Mutating a nanobody against a DUF1508 domain-containing protein

The nanobody in this study covered a surface of a DUF1508 domain-containing protein from Gammaproteobacteria where helices, strands and loops meet. The helices carry acidic and basic side chains alongside nonpolar ones, while the strands contribute leucine, methionine and tyrosine. All structures and binding effects described here were computed, not measured.

Target sequence: MAARYVLSRSGSQFHFVLKAGNNEIILQGERYTTKQNALSGIASVRANSLYEDRYLLKNAVNGQPMFNLMAANGLVIGTSETYTSAGARENAIRSVMTNGPEAPIDDQS

Starting nanobody: QVQLQESGGGLVQAGGSLRLSCTTSGRTSDVSVYSWFRQAPGEEREFVGAIWRISGRTDYADSVKGRFTISRDNAKNTFYLQMNSLKTEDTAVYYCAAGSWSSNYPSVEYDYWGQGTQVTVSS

Folding the sequences together gives this model.
Amino acid sequence: MAARYVLSRSGSQFHFVLKAGNNEIILQGERYTTKQNALSGIASVRANSLYEDRYLLKNAVNGQPMFNLMAANGLVIGTSETYTSAGARENAIRSVMTNGPEAPIDDQS
Amino acid sequence: QVQLQESGGGLVQAGGSLRLSCTTSGRTSDVSVYSWFRQAPGEEREFVGAIWRISGRTDYADSVKGRFTISRDNAKNTFYLQMNSLKTEDTAVYYCAAGSWSSNYPSVEYDYWGQGTQVTVSS
């Protein structure tokens, strides 16, 4: 499978995820009231995913490693799942850095 | 906890070269950026350069660009500052530092620091 943004509907809202070539979700977008805003969210992830300083390392409430991807102004534009190790988080960050800038959009909305 | 230890400081003549080492240990998976800072007597700590842990990208203060290079050896848990074309203005205590994030390398964003190593450049 190729890496891709999957844009879909959830009720009246739009949502995207970034999937790696192994079909795992490596980043989840926000929820958007319009398709155009969801597409702008994808564009923001493309623009920011290159830069390691846009990734905020954090732990979930249960202590599991996770990360946020941030725009230059500090707004969260993507959220990871939680991982069982810091190494798995690091691999996911590398995958987002590699795939985020250029992955095509799979529009399922 | 992350521990940092500098080595390699000393006395060198202007125009000369010196390589500093920073050995890292502990929970380094929480570190995103490693950096070198320096401090002359009576001055604030000054950013010298950084290396990002995941990407390996480097950034340098304008005053040292083209003369100083940061590299790393992950097998030895060590990063280096190669200082070439040294000037008397480079005389300072050099510190290595580590942080979980930095926007523009202010010293306040770094959580872990070494003890410092003296570099003295004589004319």

Residues are numbered sequentially along each chain, not by an antibody scheme. Each design was built on, and compared with, the best one so far, called the current lead.

The first design changed S to T at position 29 in CDR1 and I to E at position 54 in CDR2. The starting nanobody could not be placed reliably on the target, so neither residue had known contacts. The result was a predicted loss. Placement stayed uncertain, leaving no structural explanation, and both mutations were dropped.

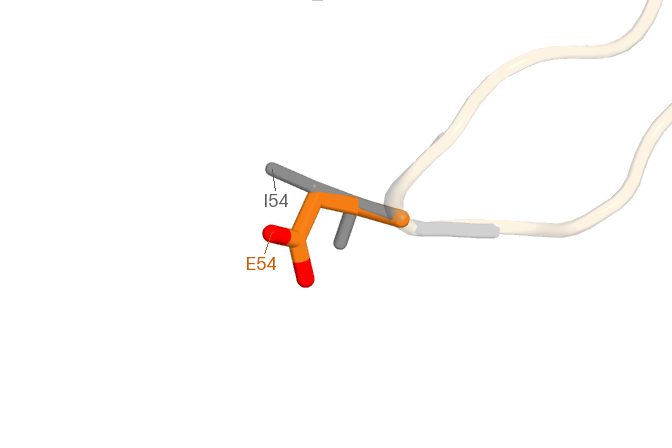
I to E at position 54, with the old binder laid onto the new pose, the old side chain gray and the new orange; target residues, blue in other close-ups, are too distant to appear. Dashes in these pictures mark polar contacts in a single prediction; the text follows the consensus of the predictions, so the two can differ.

The second design changed S to T at position 55 in CDR2, again with no contacts to go by. The modelled interface improved, and this became the current lead. The binder now had a defined pose, in which T55 hydrogen-bonded to target E52 through both backbone and side chain and rested against target E52 and M97. Threonine keeps serine's hydroxyl and adds a methyl group, which may suit this partly polar, partly nonpolar spot.

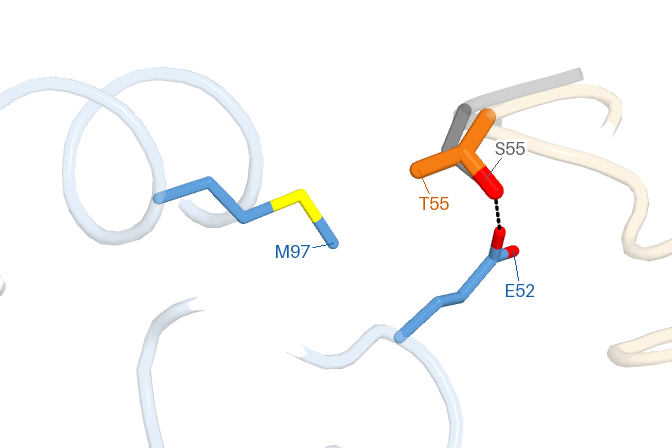
S to T at position 55, with target E52 and M97.

Next came W to Y at position 52 in CDR2, where the tryptophan lay against target E52 and D53. A large predicted loss followed. The binder no longer had a reliable pose, suggesting that the broad indole ring supplied packing that the smaller tyrosine could not replace.

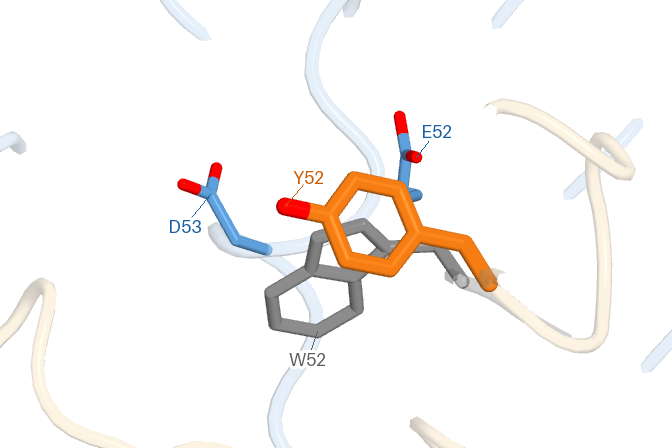
W to Y at position 52, with target E52 and D53.

Two CDR3 mutations were then combined, S to G at position 102 and V to E at position 108. S102 only grazed target L56, and V108 made no lasting contact. The pair brought a predicted gain and was carried forward. Neither new residue touched the target consistently, so the contacts do not explain the gain, and neither mutation can be credited alone.

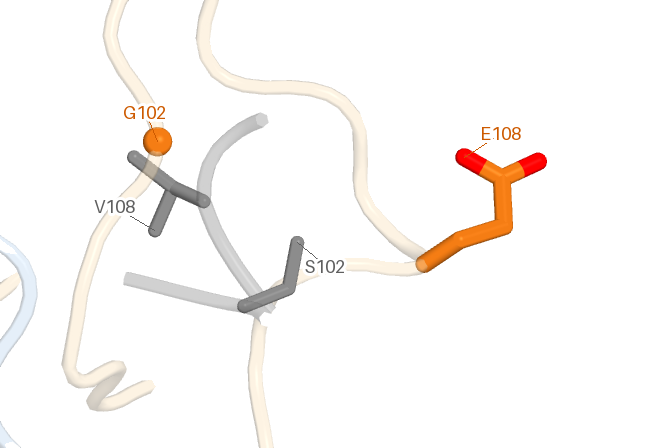
S to G at position 102 and V to E at position 108, with the old binder laid onto the new pose.

The following design changed S to D at position 32 in CDR1 and S to T at position 100 in CDR3. S32 sat against target L57, while S100 brushed target Y55, L56 and L57. The modelled interface deteriorated sharply, and the pose became uncertain. A charge beside leucine may have been costly, or the branched threonine may have crowded the strand.

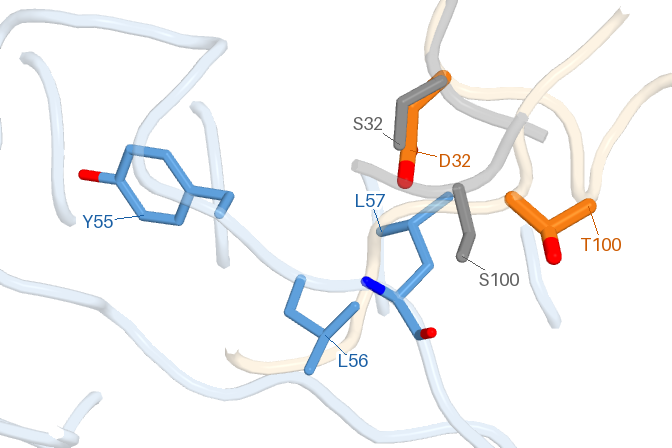
S to D at position 32 and S to T at position 100, laid onto the earlier pose beside target Y55, L56 and L57.

I to F at position 54 was tried alone. The isoleucine nestled among target E52, E90, I93 and R94, with its backbone hydrogen-bonded to E52 and R94. The predicted loss was large. No dependable pose remained, probably because a rigid aromatic ring fitted poorly into this space between helices.

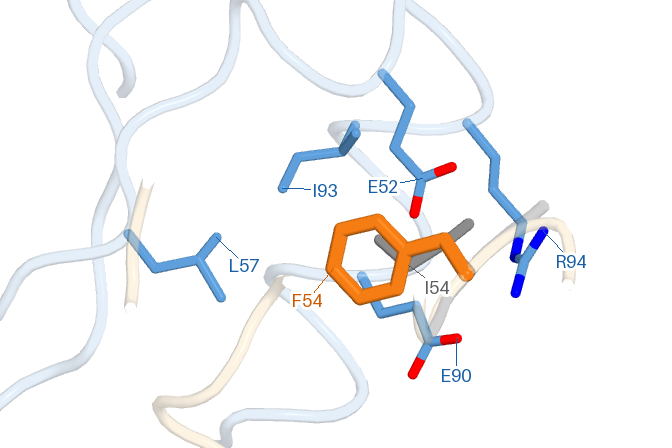
I to F at position 54, with target E52, L57, E90, I93 and R94.

Another design paired S to W at position 32 with S to R at position 103 in CDR3. The serines touched target L57 and D53, respectively. The modelled interface deteriorated severely, and the binder could not be placed with confidence. Both mutations added considerable bulk, and this design alone could not show which was responsible.

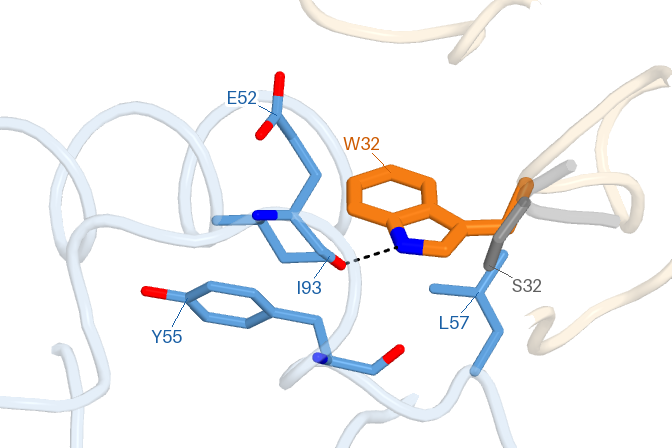
S to W at position 32, with target E52, Y55, L57 and I93.

S to R at position 103 was then combined with Y to F at position 34 in CDR1. S103 lay against target D53, and Y34 had no stable target contact. This gave a predicted gain, and both mutations joined the current lead. R103 hydrogen-bonded to the backbone of target A72, while F34 made no regular contact. Arginine's reach to that loop may have helped, though F34 could also have contributed. In hindsight, tryptophan at position 32 was the likelier cause of the preceding loss.

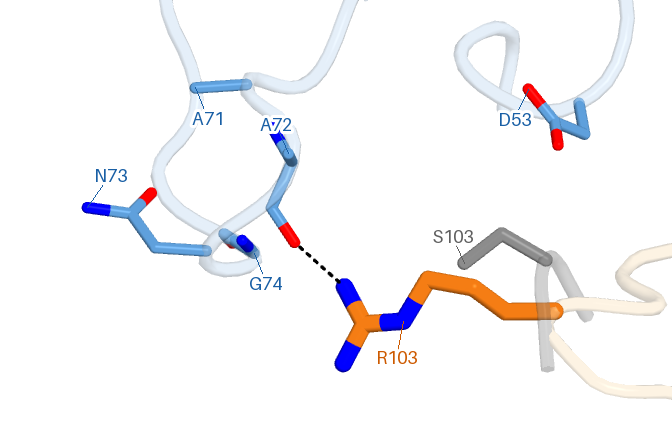
S to R at position 103, with target D53, A71, A72, N73 and G74.

In CDR2, R to S at position 53 came with T to V at position 55. R53 formed a salt bridge with target E90, and T55 hydrogen-bonded to target E52 and touched target M97. The outcome was a large predicted loss, with no trustworthy pose. Serine lacks arginine's charge and valine lacks threonine's hydroxyl, so either missing polar interaction could have mattered.

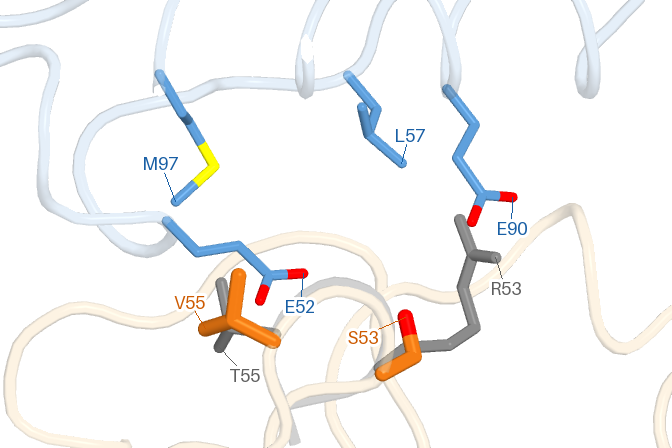
R to S at position 53 and T to V at position 55, with target E52, L57, E90 and M97.

The tenth design changed S to V at position 29 and W to K at position 52. The backbone of S29 hydrogen-bonded to target R89, and W52 covered target E52 and D53. The modelled interface deteriorated markedly. V29 kept the backbone bond and added contact with target A86, and binder S100 gained a backbone-to-backbone bond with target L57. However, K52 touched only target E52, and binder R57 lost its salt bridge to target D53. The disruption around D53 plausibly outweighed the additions.

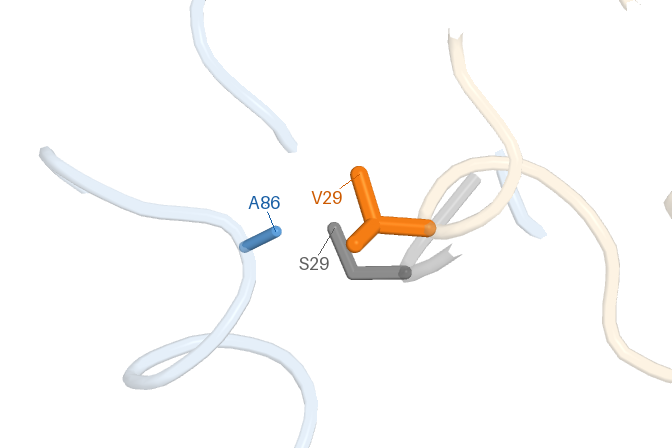
S to V at position 29, with target A86.

W to Y at position 52 was then tested on the updated lead, whose tryptophan still lay against target E52 and D53. It produced a predicted loss. Tyrosine touched the same residues, and binder S100 gained the backbone bond to target L57. The contacts therefore offer no clear cause, although a smaller ring may cover the same partners less fully.

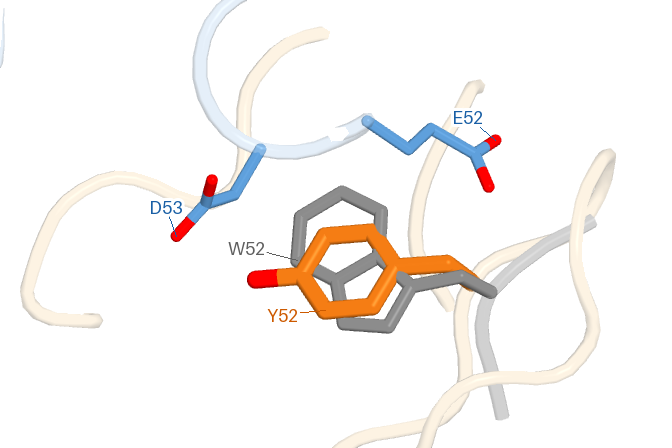
W to Y at position 52, beside target E52 and D53.

The next design combined T to Q at position 55 with P to R at position 106 in CDR3. T55 engaged target E52 and M97, whereas P106 had no persistent contact. The modelled interface improved, making this the current lead. Q55 kept the packing and its own backbone bond, and its side chain now hydrogen-bonded to the backbones of target L50 and E52. Binder I54 gained contact with target M97 but lost its bond to target R94. Glutamine's longer reach is a plausible reason, though R106, which had no steady target partner, may have acted indirectly.

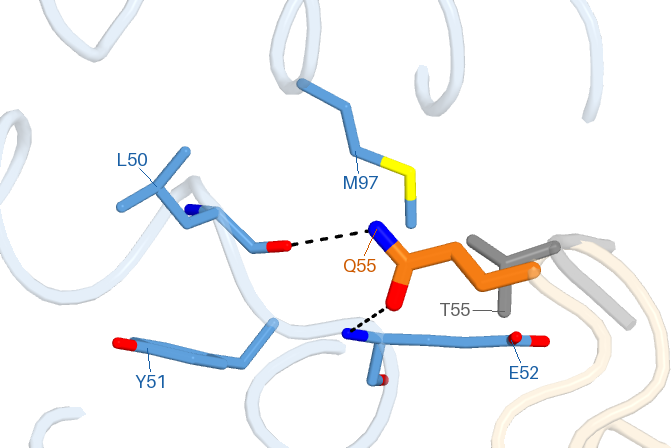
T to Q at position 55, with target L50, Y51, E52 and M97.

S to A at position 32 was then paired with W to Y at position 52. The serine touched target L57, and the tryptophan target E52 and D53. A predicted loss resulted. Both replacements kept those partners, and binder I54 and S100 gained backbone bonds to target R94 and L57, respectively. Yet Q55 lost its bonds to the target backbone and I54 left target M97, suggesting a less favorable seating of CDR2.

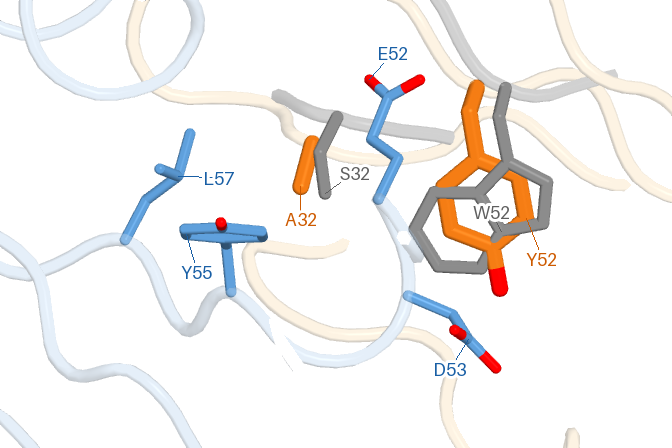
S to A at position 32 and W to Y at position 52, with target E52, D53, Y55 and L57.

W to Y at position 52 also appeared with Y to R at position 105 in CDR3. W52 rested on target E52 and D53, while Y105 had no regular contact. The modelled interface deteriorated. Y52 kept the same partners, and R105 found none. Binder I54 and S100 gained the same backbone bonds as in the previous design, and I54 again lost target M97. Given its effect alone, tyrosine at position 52 was the likelier cause.

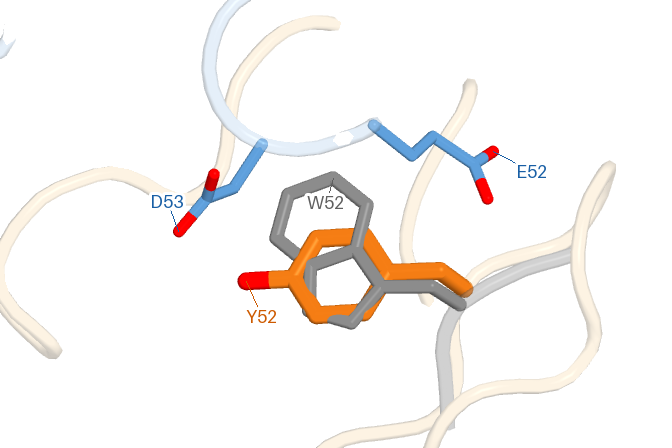
W to Y at position 52, shown with target E52 and D53.

Another design changed Q to T at position 55 and S to P at position 107 in CDR3. Q55 bonded to the backbones of target L50 and E52 and touched target M97; S107 had no lasting contact. The modelled interface was about as good as before, and the lead stayed. T55 resumed its earlier contacts, P107 made none consistently, and binder I54 traded target M97 for its bond to target R94. Unless proline offset a loss, threonine and glutamine served similarly, which cautions against crediting glutamine alone for the earlier gain.

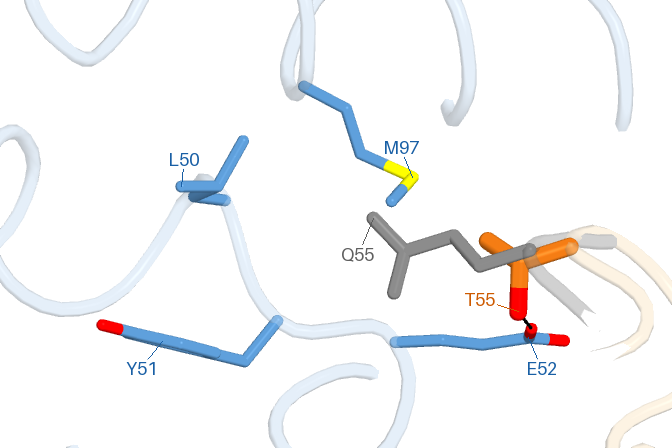
Q to T at position 55, with target L50, Y51, E52 and M97.

W to Y at position 52 was next made alone on this lead, replacing the ring that lay on target E52 and D53. Once more there was a predicted loss. Tyrosine retained both partners, and binder S100 gained its backbone bond to target L57. An extra hydrogen bond apparently could not make up for what tryptophan provided.

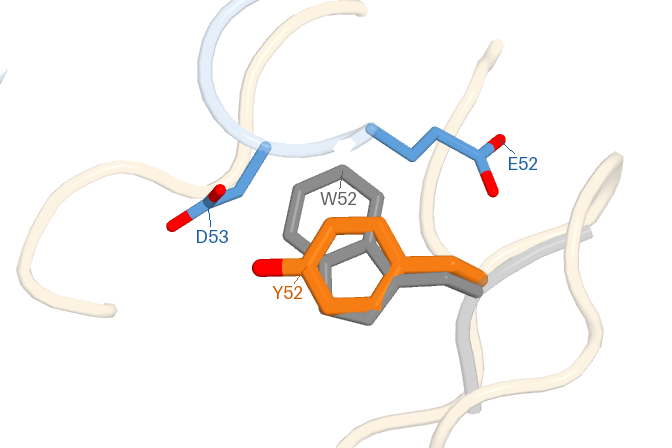
W to Y at position 52, next to target E52 and D53.

S to A at position 32 was combined with S to P at position 107. S32 touched target L57, and S107 had no stable partner on the target. There was no appreciable predicted change, so neither mutation was kept. A32 still met target L57, and P107 formed no steady contact. Small size seemed to matter more than the hydroxyl at position 32.

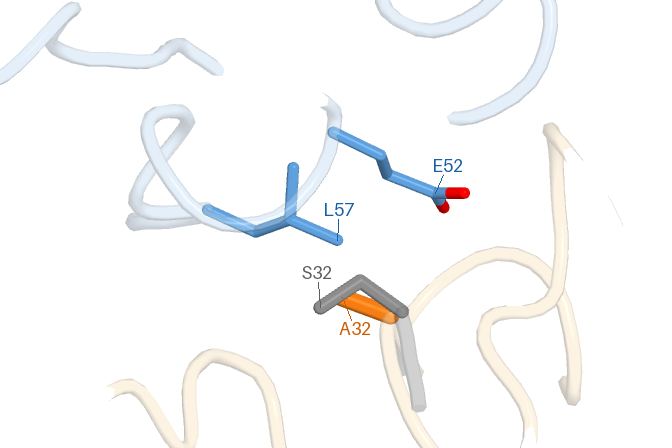
S to A at position 32, with target E52 and L57.

The best design overall was the twelfth. It carried Y to F at position 34, S to Q at position 55, S to G at position 102, S to R at position 103, P to R at position 106 and V to E at position 108. It showed a large predicted gain over the start, with an interface modelled at moderate confidence.

Final nanobody: QVQLQESGGGLVQAGGSLRLSCTTSGRTSDVSVFSWFRQAPGEEREFVGAIWRIQGRTDYADSVKGRFTISRDNAKNTFYLQMNSLKTEDTAVYYCAAGSWGRNYRSEEYDYWGQGTQVTVSS

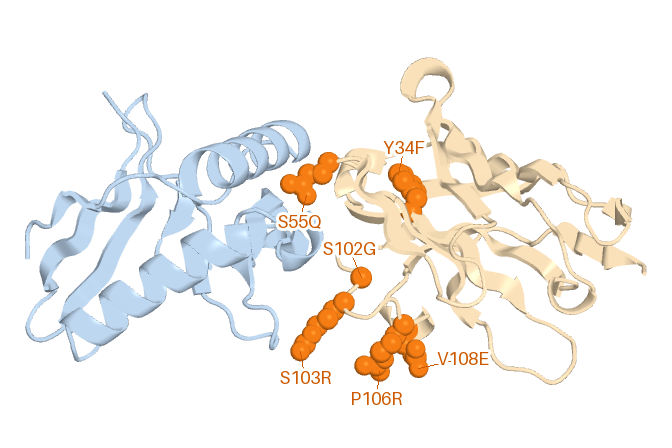
The final complex, with the target pale blue, the binder pale orange and side chains that differ from the start as orange spheres.

Against this target, the predictions favored a binder centered on CDR2. They preferred tryptophan at position 52 over target E52 and D53, isoleucine at position 54 between the helices, and a hydrogen-bonding glutamine or threonine at position 55 beside target E52 and M97. Complementary charges surrounded this core, with binder D30, R53 and R57 pairing with target R89, E90 and D53, respectively. Small residues at positions 32 and 100 met target L57, binder W101 lay against target L56 and M70, and binder R103 reached the backbone of target A72.

The predictions argued against tyrosine at position 52 and phenylalanine at position 54. Less certainly, because these mutations came in pairs, they also disfavored lysine at position 52, bulk or negative charge at position 32, and removing the charge at position 53 or the polar group at position 55.